Biochemist: The target is an F-box associated domain-containing protein from Eucalyptus.

Target sequence: MGVYLHGRLYWIMRRKGVRNSAKVLVAFDIRTESFVEVDLPNVIDNRLRMDLAALPGRLCLIVYREPRVVDVWFLRVYILHRPWAPLFSLRDHWWSCRPIQLLAYSEDGSQVLVQVSSTTLGWYNLETGGVKPFHINGVPPSSATCLPI

Starting nanobody, numbered sequentially: DVQLVESGGGLVQAGGSLRLSCAASGFTSGISISYWGRQAPGKGREWVSGINAGGSFTAYASSVKGRFTISRDNAKNTLYLQMNNLKPEDTALYYCVKLVLSYNPSSGYLEDEDYWGQGTQVTVSS

A model of the two together, with the target as the first chain:
């Protein structure tokens, strides 16, 4: 639903409009009780499925392009005219996990732990783009099944 | 100590091509996200294209998509922008920006700090 970060609630809404049901990111500042629209990256087809996520200290946007590509952007506060930056992309193993989950940074911050299925995690290396998968031992497939739709 | 130096700008006729380079020096090892921005005379800064640390995630502003290609060579610490089919509206000072990511284990946060080049002028005549 919404993602809480640094005193603001964030969620994606559909703008009421003529065509394409353009999606917007809305932030609610709890202290001032005011709404602000935050532009999504303007290179994204607004009809694509997308989710919000948080890594520690950072709001992330997860965009699903084709069944096999997932782009992850993070929100940047220090560049006001372009707040989103491309963090990483996942390719070649997709099929099904919706949503993917961004879980943690590695100890040195070079990797992000990502859940790519109900039983599979992976370390994504932010520098090289390599993925080191592993299975969650002893955990049965969860009731939160990855659905293609 | 830390320096970004753009090169490859110049005067070119409409329809022409240029390749910009941004050489980075003085940076410690780490993860960086890079982008090109531009500023036309009397206008605000415009984000042009970005690329993640590994080079596999690229993005383009709609005004340049299909004409410009961003790339990086991490072994040379160099960012590139290939600009094809240039138009007079592409006239601007082009600058590179490097976002250096660092993990702070005390906070658990991935922090970022940006560094800016001085820019290289691109002028497209009709």
């Amino acid at each position: 639903m919404g993602v809480y970060l640094h005193g603001r609630l964030y969620w994606i809404m559909r703008r009421k409009g003529v065509r394409n049901s353009a999606k917007v990111l809305v932030a609610f500042d709890i202290r001032t009780e005011s709404f602000v629209e935050v532009d999504l990256p303007n290179v994204i087809d607004n009809r694509l499925r997308m989710d919000l996520a948080a890594l520690p200290g950072r709001l992330c946007l997860i965009v699903y392009r084709e069944p096999r590509v997932v782009d992850v952007w993070f929100l940047r506060v220090y560049i006001l005219h372009r707040p989103w930056a491309p963090l990483f992309s996942l390719r070649d193993h997709w099929w099904s996990c919706r949503p993917i989950q961004l879980l943690a940074y590695s100890e040195d911050g070079s990797q992000v732990l990502v859940q790519v299925s109900s039983t599979t995690l992976g370390w994504y290396n932010l520098e090289t783009g390599g993925v080191k998968p592993f299975h969650i031992n002893g955990v049965p497939p969860s009731s939160a099944t990855c659905l293609p739709i | 100590d830390v320096q970004l130096v753009e090169s490859g700008g110049g005067l070119v006729q409409a329809g022409g091509s240029l390749r910009l380079s941004c050489a980075a020096s003085g940076f410690t090892s780490g993860i960086s996200i890079s982008y090109w921005g531009r500023q036309a005379p009397g206008k605000g800064r415009e984000w042009v294209s970005g690329i993640n640390a590994g080079g596999s995630f690229t993005a383009y502003a709609s005004s340049v998509k299909g004409r410009f290609t961003i790339s990086r060579d991490n072994a040379k610490n160099t960012l590139y922008l290939q600009m094809n089919n240039l138009k007079p509206e592409d006239t601007a000072l082009y600058y590179c920006v490097k976002l250096v990511l660092s993990y702070n284990p005390s906070s658990g946060y991935l922090e970022d700090e940006d560094y800016w080049g001085q820019g290289t002028q691109v002028t497209v005549s009709s």

Structural biologist: All structures and binding effects here are predicted rather than measured.

Biochemist: What do N52Y in the binder's CDR2 and Y103R in CDR3 do?

Structural biologist: They are predicted to weaken binding sharply, leaving no reliable pose. Originally, N52 hydrogen-bonds to the backbone of target L87, and Y103 rests against target Y105 and E107 through G109. Either loss could matter.

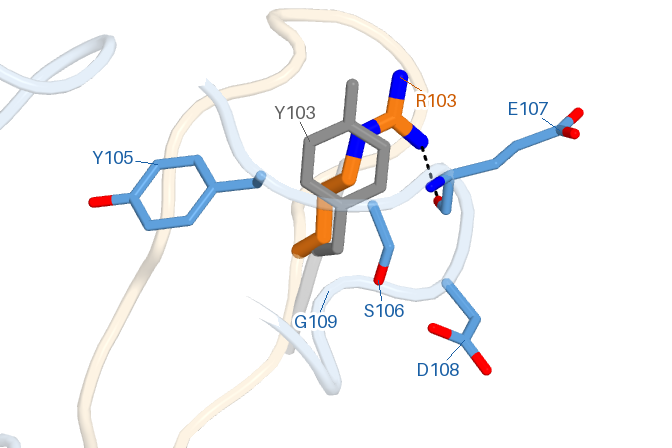
Y103R near target Y105 through G109, with the old side chain gray, the new one orange and target residues blue. Each close-up shows one of several predicted models, with close polar atoms joined by dashes; the text counts only contacts that most of the models share.

Biochemist: And Y35L in CDR1 with F57M in CDR2?

Structural biologist: Computed binding holds level. Methionine keeps phenylalanine's contacts with target D71, W73, P86, F88 and S89 and adds V72, suggesting that a flexible hydrophobic chain can substitute. Binder position 35, previously without a steady partner, reaches target L80.

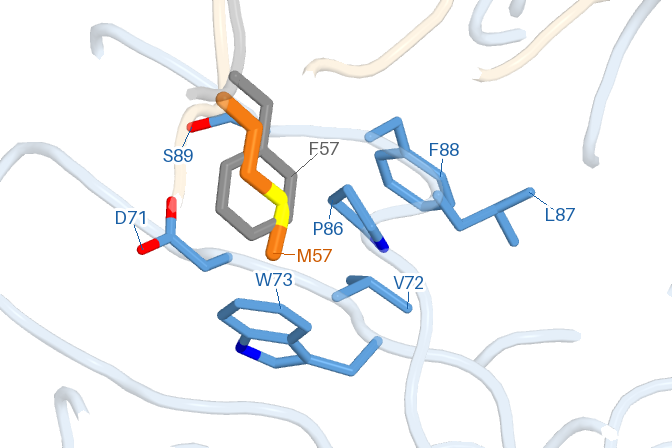
F57M beside target W73, P86 and F88.

Biochemist: What about Y35N, with Y109F and D114T in CDR3?

Structural biologist: The predicted effect is strongly negative, and the pose becomes uncertain. Threonine cannot reproduce D114's salt bridge to target R76, a plausible cost. But Y109, against target P56 and G57, also loses its hydroxyl, and Y35 its ring.

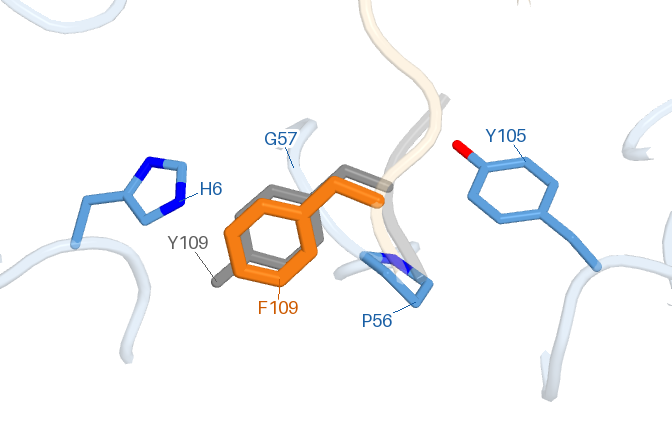
Y109F near target P56 and G57.

Biochemist: How do A53P, G54A and S56N in CDR2 fare?

Structural biologist: Computed binding goes up, making this the running best. Position 54 shifts its backbone hydrogen bond from target E127 to L126 and gains contact with T128. Position 56 keeps its backbone bond to target R91, while P53 only grazes the surface. Binder R45 and W47 also reach target L80. Proline and the loss of glycine may stiffen the loop, though no mutation is isolated.

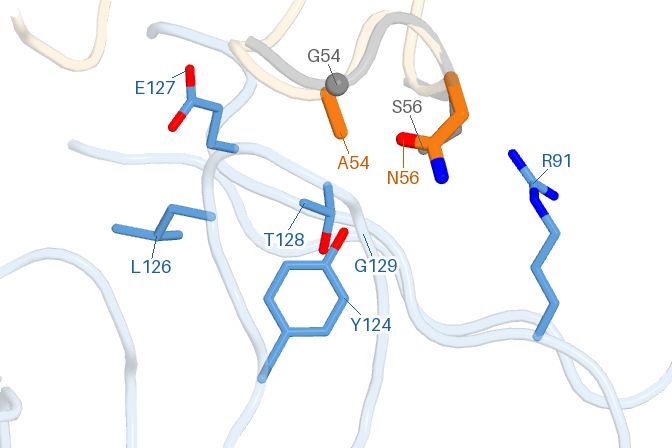
G54A and S56N with target R91 and L126 through T128.

Biochemist: On that design, what follows from N52K, L99V and L110Y?

Structural biologist: Computed binding goes down steeply, with no dependable pose. Lysine may not preserve N52's bond to target L87. In CDR3, valine shortens the side chain lying against target R76, and tyrosine enlarges the one against target Y105. Their effects cannot be separated.

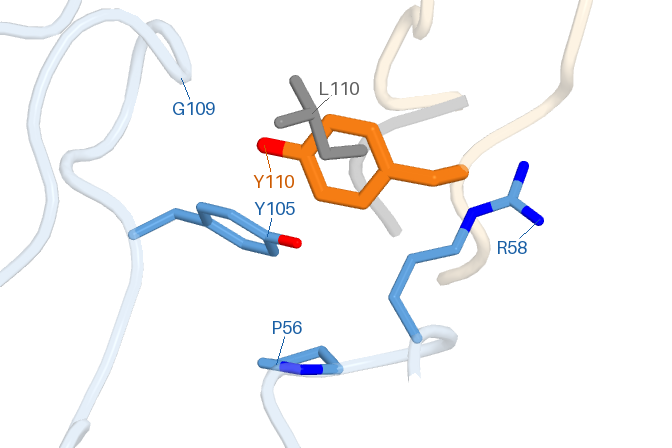
L110Y laid onto the earlier design's pose, near target R58 and Y105.

Biochemist: And A54P, with L101Y and G108F in CDR3?

Structural biologist: These are predicted to weaken binding greatly, and no trustworthy pose emerges. Proline lacks the amide hydrogen that A54 may use to bond with target L126. Added bulk could also crowd target F74, which binder L101 contacts, or P56, which binder G108 skims.

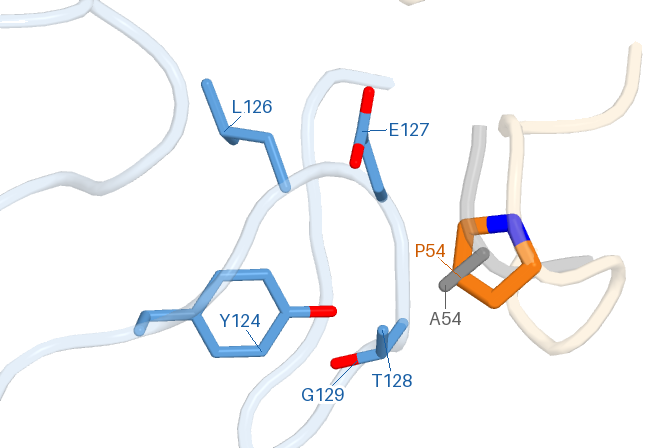
A54P near target L126 through T128.

Biochemist: What happens with N52V, V97M and L110W?

Structural biologist: The predicted effect is negative. Valine still touches target P86 and L87 but cannot make asparagine's hydrogen bond. M97 reaches target L80, and W110 extends from target Y105 to P56, G109 and R58. These gains apparently fail to offset the missing bond or binder I33's lost contacts with target A85 and P86.

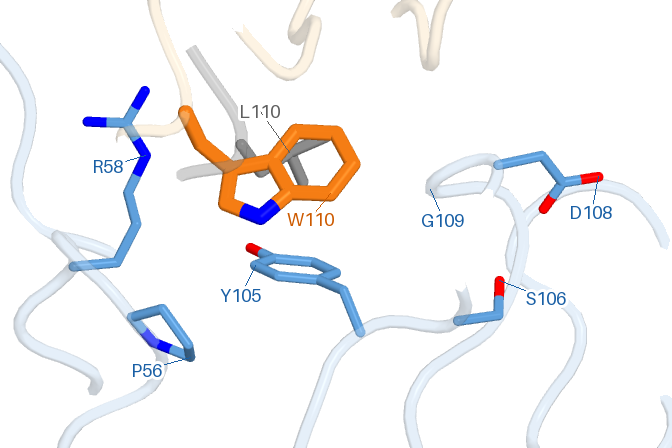
L110W among target P56, R58, Y105 and G109.

Biochemist: Does F57L with L110F change anything?

Structural biologist: Computed binding barely moves. L57 gives up target S89 but retains D71, W73, P86 and F88, while F110 adds target G109 to Y105. Both may be tolerated hydrophobic swaps, or their effects may cancel.

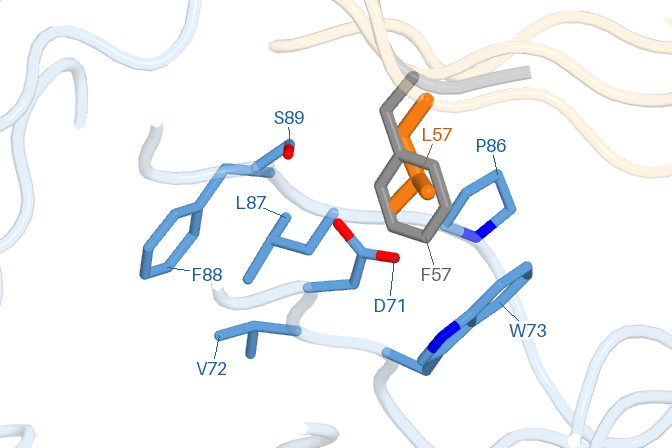
F57L beside target W73, P86 and F88.

Biochemist: What about A54K and, in CDR3, E111D?

Structural biologist: The predicted effect is neutral. K54 keeps the backbone bond to target L126 and spreads across E127 through G129, so a long, flexible chain seems to fit. Either acid at binder position 111 only brushes target R58.

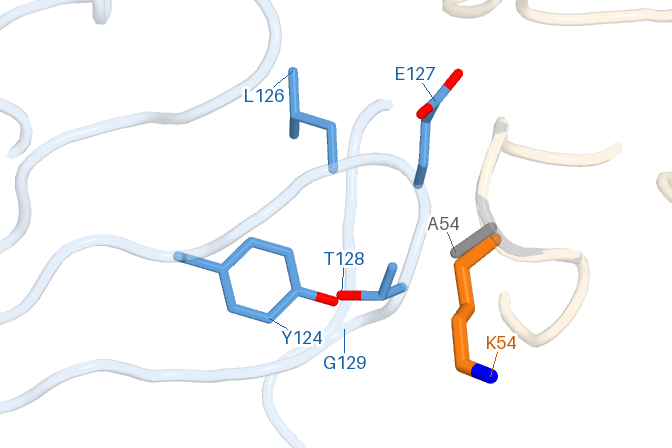
A54K along target L126 through G129.

Biochemist: And Y103F with D112V, both in CDR3?

Structural biologist: Together they are predicted to weaken binding. Valine touches target R58 and F74 but forfeits aspartate's salt bridges to R58 and R76, probably a poor trade beside two positive charges. F103 also leaves target E107 and D108, touching Y105 and G109, and several framework contacts with target L80 disappear.

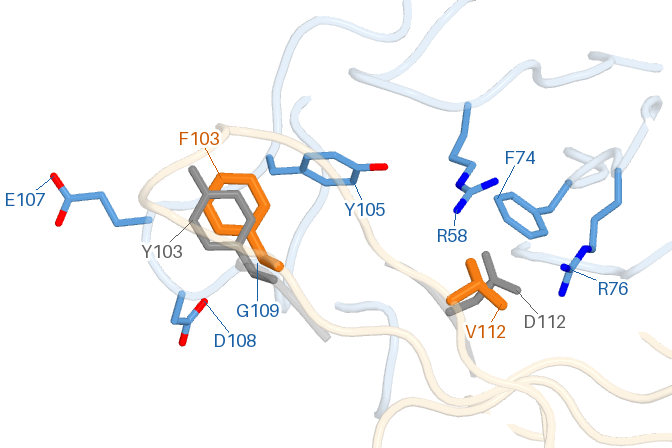
Y103F and D112V with target R58, R76 and Y105.

Biochemist: What do N56R and A59N do in CDR2?

Structural biologist: Computed binding stays about the same. R56 exchanges the bond to target R91 for bonds to the backbone of T128 and G129, perhaps an even trade. Position 59 still rests on target W73.

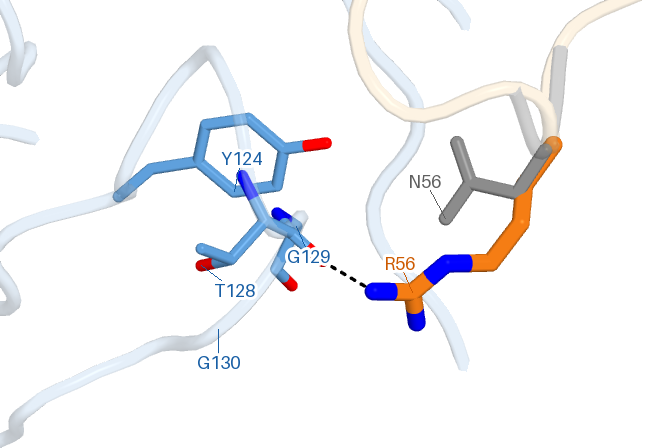
N56R near target T128 and G129.

Biochemist: How about I33L and Y35E in CDR1?

Structural biologist: Computed binding goes down. L33 keeps contact with target A85, P86 and L87. Position 35 leaves A85 to form a salt bridge with target R76, while binder D112 loses its own bridge there and W47 loses target L80. The new acid may simply compete for an arginine that is already paired.

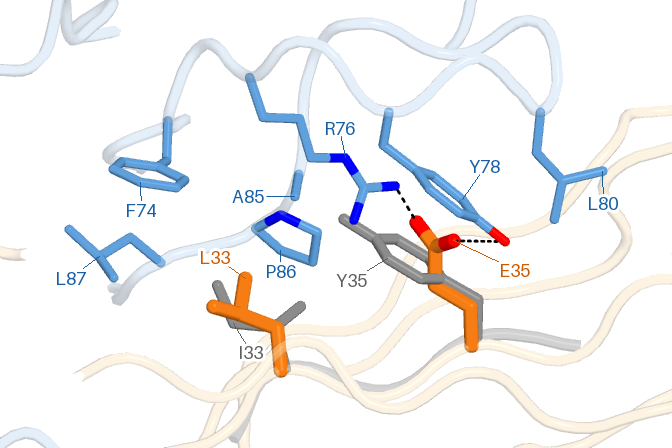
I33L and Y35E with target R76 and A85 through L87.

Biochemist: And A54S, V97L and Y109W?

Structural biologist: No clear change in binding is predicted. S54 still touches target T128 but loses the L126 bond, which may therefore be dispensable. The larger L97 reaches target L80, and W109 adds target H6 to P56 and G57, without net benefit.

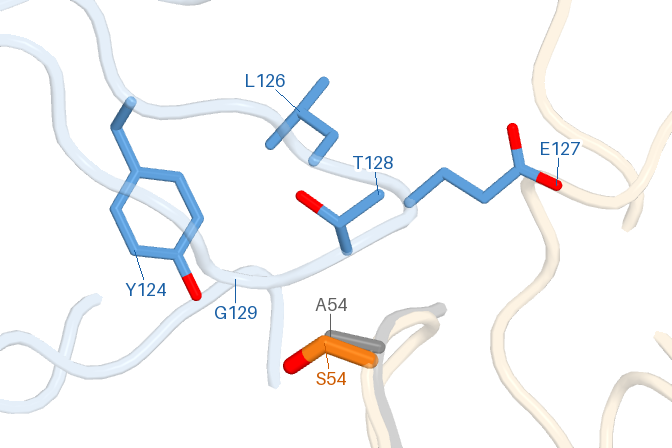
A54S near target L126 and T128.

Biochemist: What comes of A54V with N56W?

Structural biologist: The predicted effect is strongly negative. V54 touches target T128 and G129 and loses the L126 bond, while W56 keeps its backbone bond to target R91. The serine variant loses the same L126 bond without an overall penalty, so the contacts do not explain this drop. Branching and bulk together might strain the loop.

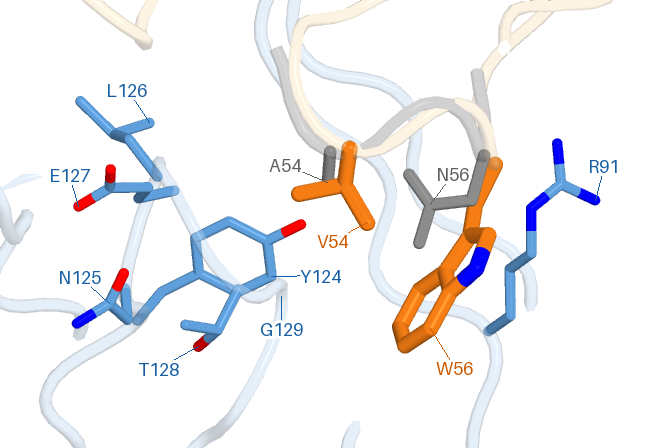
A54V and N56W with target R91, T128 and G129.

Biochemist: And L110Y with E113Y in CDR3?

Structural biologist: This step is predicted to strengthen binding and becomes the running best. Where leucine touches only target Y105, tyrosine also contacts R58 and G109 and hydrogen-bonds to G109's backbone. A ring with a hydroxyl plausibly suits this partly polar patch. Y113, replacing an unengaged glutamate, just grazes target R76 but may contribute. The earlier drop with L110Y may reflect its companion mutations.

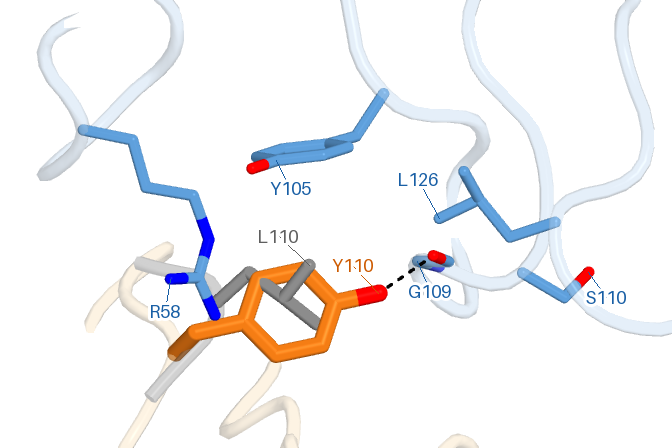
L110Y beside target R58, Y105 and G109.

Biochemist: What about F57L, S102R and E111D on that design?

Structural biologist: Computed binding is essentially unchanged. L57 retains target D71, W73 and P86 while letting go of F88 and S89. Binder positions 102 and 111, in CDR3, have no steady partner before or after.

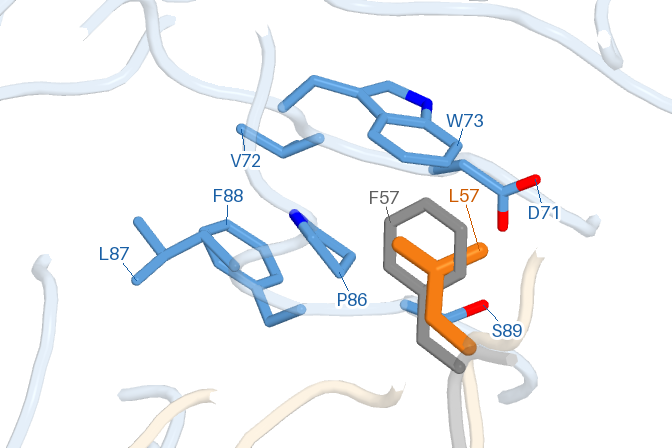
F57L near target D71, W73 and P86.

Biochemist: Which design is best overall?

Structural biologist: The one carrying A53P, G54A, S56N, L110Y and E113Y. Its modelled interface is confident, and its predicted binding is far stronger than the starting design's.

Final sequence: DVQLVESGGGLVQAGGSLRLSCAASGFTSGISISYWGRQAPGKGREWVSGINPAGNFTAYASSVKGRFTISRDNAKNTLYLQMNNLKPEDTALYYCVKLVLSYNPSSGYYEDYDYWGQGTQVTVSS

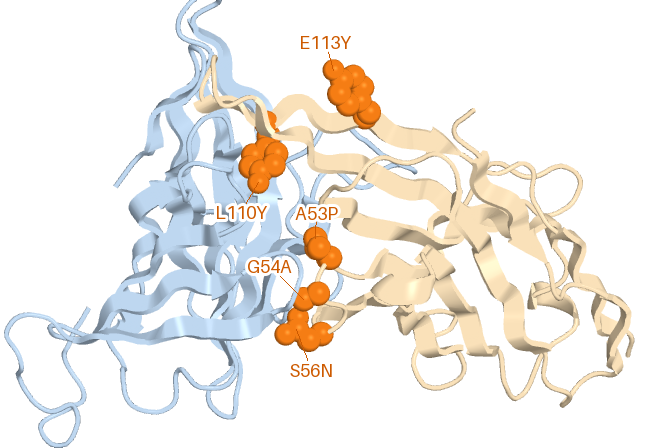
The final complex, with the target pale blue, the binder pale orange and changed side chains as orange spheres.

Biochemist: What does this target want from a binder?

Structural biologist: The predictions favor acids at binder 112 and 114, facing target R58 and R76, and tyrosines at 103 and 110, around target Y105 and G109. They favor asparagine at 52 for target L87's backbone, and a hydrophobic side chain at 57, not necessarily aromatic, against target W73 and P86. Binder I33 and L101 cover target F74, while framework residues including W47 contact target L80. In CDR2, P53, A54 and N56 do well together, with lysine or serine tolerated at 54.

The predictions argue against replacing N52, removing either acid, adding a competing acid at 35, or placing proline or valine at 54, although each warning comes from combined mutations. Extra contacts alone often leave computed binding no better.